A phenylalanine sits at the start of a short helical stretch in the target, the DUF4325 domain-containing protein from Bradyrhizobium, and a nanobody is modeled around its ring. Structures and binding effects alike are computed, and none has been tested experimentally.

Target sequence: MTTVIDIGRDFSRTPGGRLISDGPFSGQLFRDRTLAPALKDAVARGEKVTVVLDGPRGYLSSFLEEAFGGLVRFRVFDQKQLSGALEIVARDPFYEPYKRLALRYISEAKPSAIAAG

Starting nanobody: QVQLQESGGGLVQAGGSLRLSCAASEHTFIILSYGWFRQAPGKEREFVAAIDVRDGSTYYADSVKGRFTISRDNAKRTQYLQMSSLKPEDTAVYYCAAIVMDEEGEDVVLEPYWGQGTQVTVSS

Numbering runs sequentially along each chain, without an antibody scheme. That phenylalanine, target F94, meets binder S33, F37, F47, A50, A97, I99 and P112. Nearby, binder D52 forms a salt bridge with target R100, and CDR3 runs along target Y59 through S62. All mutations are in the binder, and each variant is compared with the working design, the best one so far.

Would I regret ordering S33T+A97E+L110Y?

Prediction: Probably; binding gets far worse. The model cannot place this variant reliably. Binder S33 and A97 originally touch target F94, while L110 lies against target P97, Y98 and L101. A charge beside the ring or extra bulk could be responsible, but the effects cannot be separated.

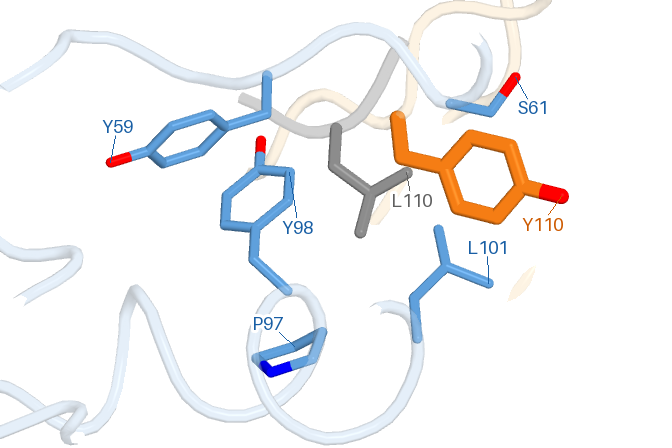
L110Y near target P97, Y98 and L101, with the old side chain gray, the new one orange and target residues blue. Here and below, any dashes link polar atoms that lie close in one sampled model; only those that persist from model to model count as bonds in the text.

Would the nanobody bind better or worse after R54Q+V108M+V109W+P112Y?

Prediction: Worse. Binder Q54 gives up an unfavorable like-charge approach to target R100, and the three larger CDR3 side chains reach more of the target, with Y112 adding R57 and Y95. Binder L110, however, loses target P97. The added contacts do not explain the decline.

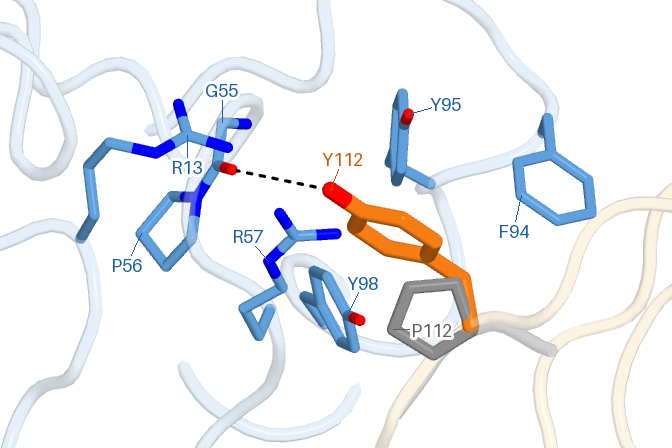
P112Y with target R57, F94 and Y95.

Which way does binding move with E106D+V108Y+E111R?

Prediction: Upward; binding improves, and this becomes the working design. Binder position 106 still has no steady contact, Y108 keeps the main-chain pairing with target S61, and position 111 still only grazes target R57, G58 and Y98. Binder D107 even loses a hydrogen bond to the target S61 backbone, so the contacts leave the gain unexplained.

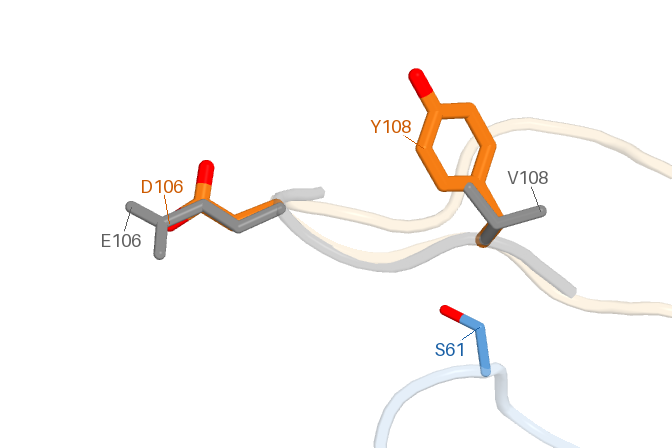
V108Y and E106D with target S61.

Up, down or flat: what does G35S+D52Y+Y59F+L110R do to binding?

Prediction: Far down. No dependable complex emerges. The variant removes the acid that pairs with target R100, adds a side chain at the edge of target F94, and puts a charge where leucine meets target Y98 and L101. Any of these might disrupt the fit.

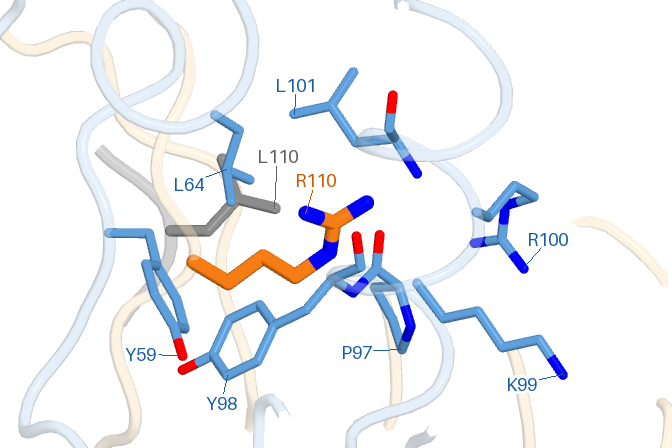
L110R overlaid on the earlier design's pose, near target Y98, R100 and L101.

Is Y59F+A98S+D107E an order I would regret?

Prediction: Not really; binding is about unchanged, and the working design stays. Binder F59 touches target P93 as tyrosine does, suggesting the hydroxyl is dispensable, and position 98 remains peripheral. The longer acid at binder 107 loses some packing against target S62 but keeps its hydrogen bonds to S61 and S62.

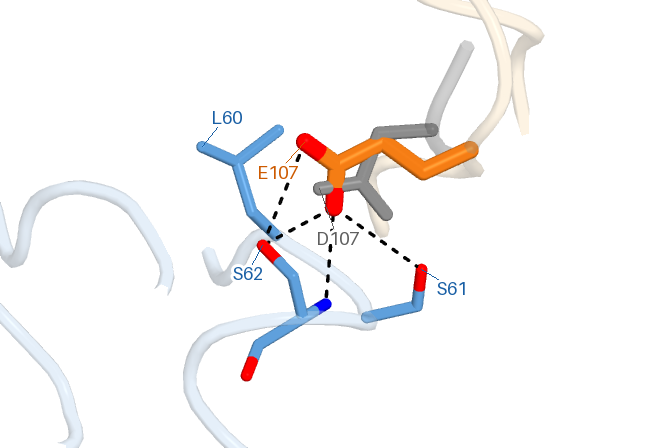
D107E with target L60, S61 and S62.

Is binding better or worse after G35P+D107N+R111D+P112V?

Prediction: Much worse. The binding arrangement becomes uncertain. Binder D107 had been hydrogen bonding to target S61 and S62, and a neutral amide may serve less well there. Adding one proline and removing another could also reshape the binder's backbone.

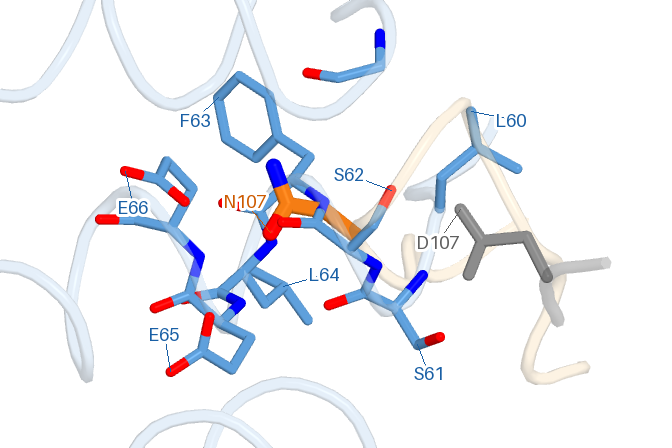
D107N overlaid on the earlier design's pose, near target L60, S61 and S62.

In which direction does G35M+D52L+E104D+Y108F shift binding?

Prediction: Sharply downward. The model finds no convincing placement. Methionine may crowd the space where binder G35 skirts target F94. The variant also removes the D52 salt bridge to target R100 and shortens the binder side chain touching target L60, so the cause is unresolved.

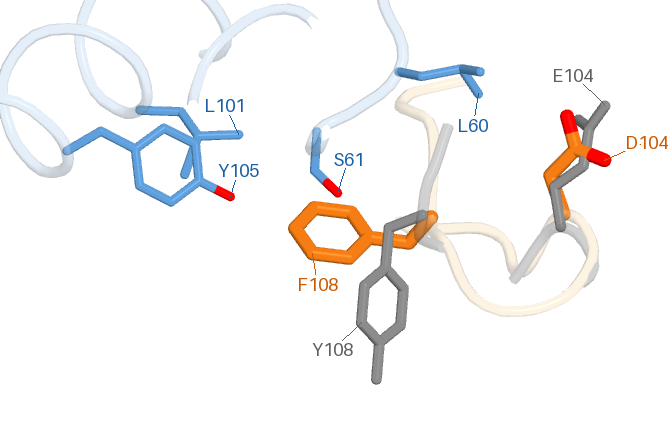
Y108F and E104D with target L60, S61 and L101.

Does Y34R+R54E+I99L+V109L send binding up, down or nowhere?

Prediction: Up, and all four mutations join the working design. Binder E54 replaces a like-charge encounter with a salt bridge to target R100, a plausible contributor though not an isolated one. Binder L99 keeps contact with target F94, Y95, P97 and Y98, L109 stays against target L60, and R34 only brushes F94.

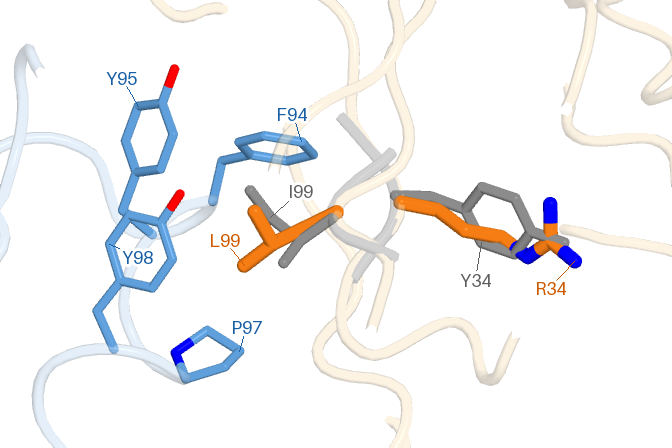
I99L and Y34R with target F94, Y95, P97 and Y98.

Would ordering L99D+E104Y+Y108V be cause for regret?

Prediction: Probably; binding falls steeply. The complex can no longer be modeled with confidence. Binder L99 occupies a largely nonpolar patch formed by target F94, Y95, P97 and Y98, where burying an aspartate should be costly. The mutations beside target L60 and S61 may contribute too.

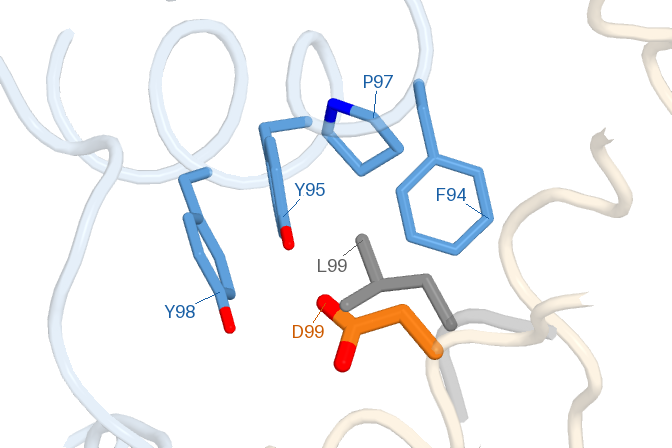
L99D overlaid on the earlier design's pose, among target F94, Y95, P97 and Y98.

With S33T+E54H+L99F, would the nanobody hold its target more tightly or more weakly?

Prediction: Far more weakly. Its position on the target is unclear. Binder S33 had been hydrogen bonding to the target F94 backbone, and both T33 and F99 add bulk around that residue, so crowding is plausible. Histidine also removes one of the acids facing target R100.

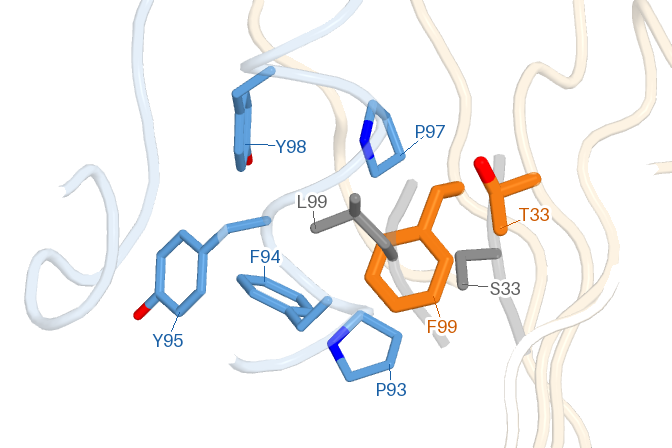
L99F and S33T with target F94, Y95, P97 and Y98.

What is the direction of any binding change with L32F+D52L+Y59I+L110I?

Prediction: Neither way; binding is similar, and nothing is carried forward. Binder F32 and I59 keep touching target P97 and P93, respectively. Binder L52 trades its salt bridge for contact with target E96 and P97, while binder D55 pairs with R100 and may compensate. Binder I110 loses target L101 but gains a hydrogen bond from its backbone to Y98, and binder D107 loosens its hold on the target serines.

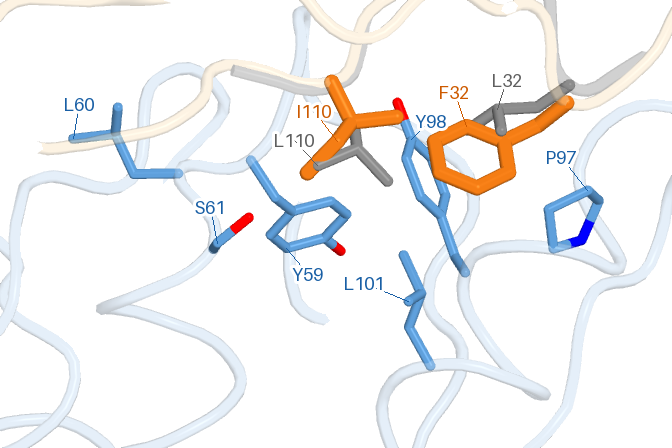
L110I and L32F with target P97, Y98 and L101.

Up, down or flat for E54D+A97V+R111Q?

Prediction: Flat, so the working design is unchanged. The shorter binder D54 loses the salt bridge to target R100, suggesting that this particular pairing is not essential. Binder V97 still touches target F94, Q111 stays at the margin, and P112 loses target Y95.

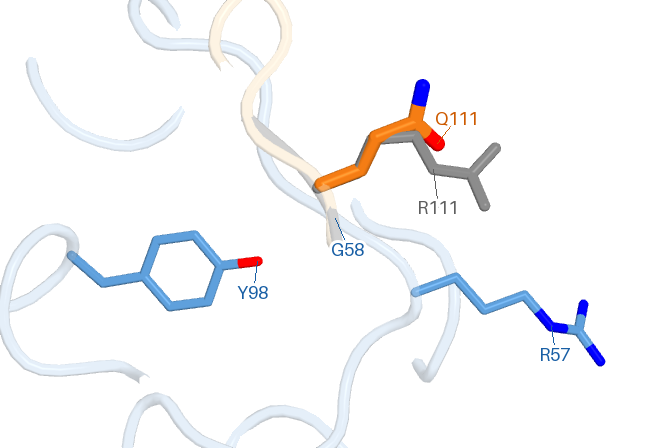
R111Q with target R57, G58 and Y98.

Might I regret ordering D52Y+D107Q+L110M+P112I?

Prediction: Probably; binding gets much worse. Binder Y52 gains a hydrogen bond to the target P93 backbone, M110 adds target P97, and I112 pairs main chains with target R57. Yet binder positions 52 and 54 both lose their salt bridges to target R100, and Q107 keeps only a hydrogen bond to S62 and contact with L60. Those polar losses may outweigh the additions.

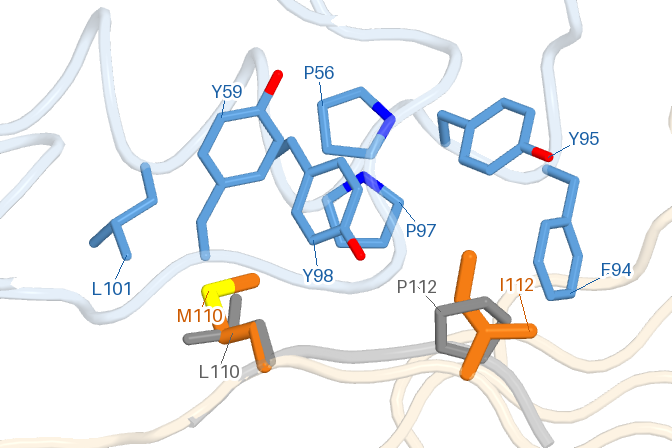
L110M and P112I with target F94, Y95, P97, Y98 and L101.

Does the nanobody bind better or worse with Y59E+Y108W+R111Q?

Prediction: Neither; it should be similar, and the working design stands. Binder E59 still touches target P93, and Q111 remains peripheral. Binder W108 hydrogen bonds to target S61 through its backbone, as tyrosine does, which may be why the larger ring changes little.

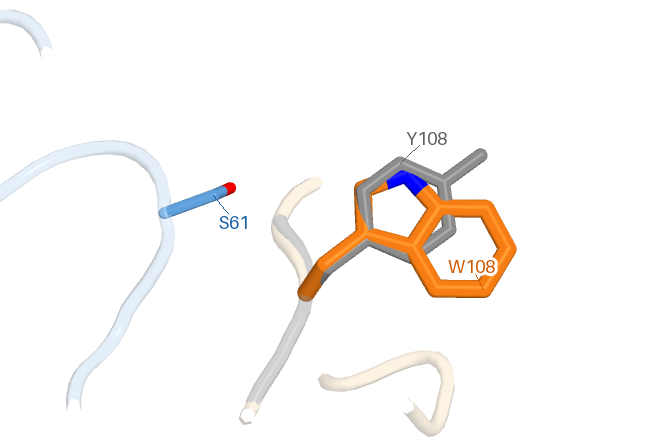
Y108W with target S61.

Which way does L32M+G35I+D107L+L110Y take binding?

Prediction: Steeply downward. No trustworthy arrangement is found. Leucine at binder 107 cannot make the side-chain hydrogen bonds to target S61 and S62, while I35 and Y110 add bulk near target F94 and Y98. Binder position 32, beside target P97, has already tolerated phenylalanine, making it a less likely culprit.

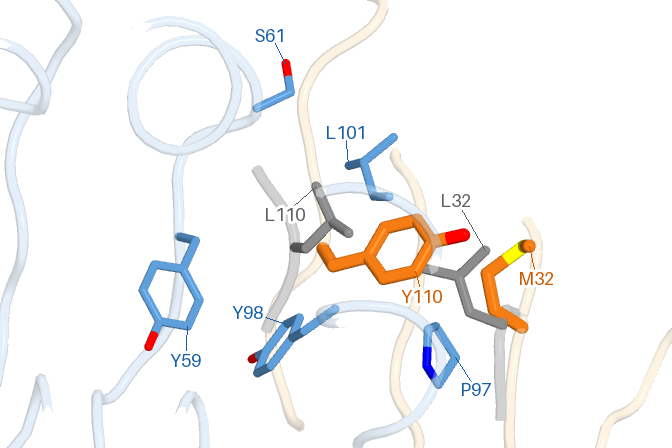
L110Y and L32M overlaid on the earlier design's pose, near target P97, Y98 and L101.

Is binding up, down or flat with V53Q+V100A+M101E+D102V?

Prediction: Flat, and the variant is not adopted. None of these binder positions holds a steady target contact before or after, which probably explains the tolerance. Binder E104 loses target L60 without an evident cost.

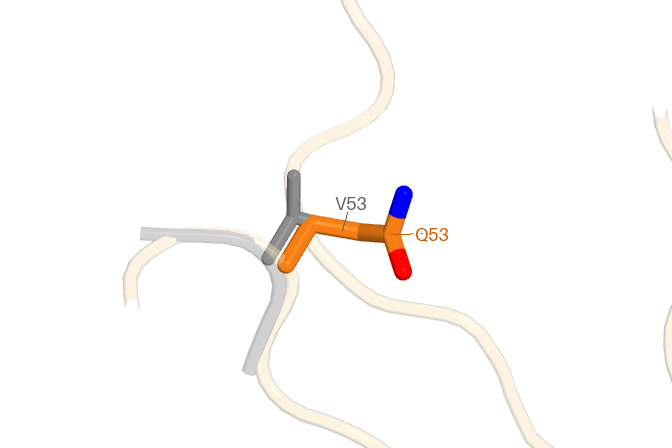
V53Q, with no target residue close enough to be drawn.

The best design overall combines E106D+V108Y+E111R with Y34R+R54E+I99L+V109L. It has a confidently modeled interface and is predicted to bind far better than the start.

Final nanobody: QVQLQESGGGLVQAGGSLRLSCAASEHTFIILSRGWFRQAPGKEREFVAAIDVEDGSTYYADSVKGRFTISRDNAKRTQYLQMSSLKPEDTAVYYCAALVMDEEGDDYLLRPYWGQGTQVTVSS

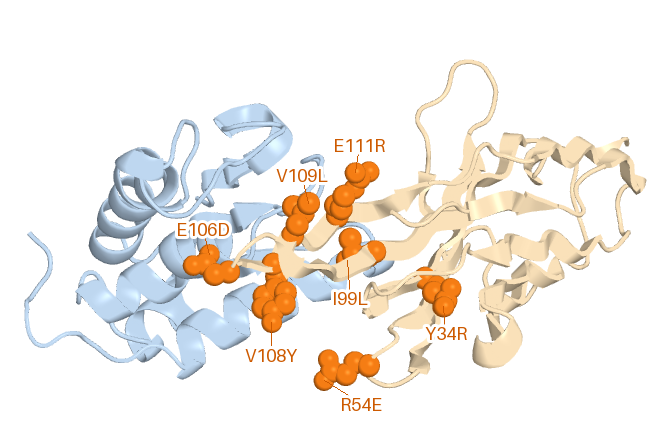
The final complex, with the target pale blue, the binder pale orange and side chains that differ from the start as orange spheres.

So what does this target want from a binder? Since mutations come in groups, each preference is an inference. The predictions favor a snug, mostly nonpolar enclosure for target F94: binder F37 and F47, small residues at 33 and 50, alanine or valine at 97, and leucine or isoleucine at 99. Along target Y59 through S62, they favor main-chain pairing from binder 108 and 110, an acid at 107, and leucine at 109. Binder 108 accepts tyrosine or tryptophan, and 110 suits leucine or isoleucine. Target R100 appears to want acidic partners, supplied by binder D52 and E54, though one pairing can be lost. Binder position 59 is permissive.

The predictions argue against replacing binder G35 or P112, making 107 neutral, or using threonine at 33, tyrosine at 52, an acid at 97 or 99, phenylalanine at 99, or tyrosine, arginine or methionine at 110. Every variant carrying one of these is expected to bind worse, even when it adds contacts.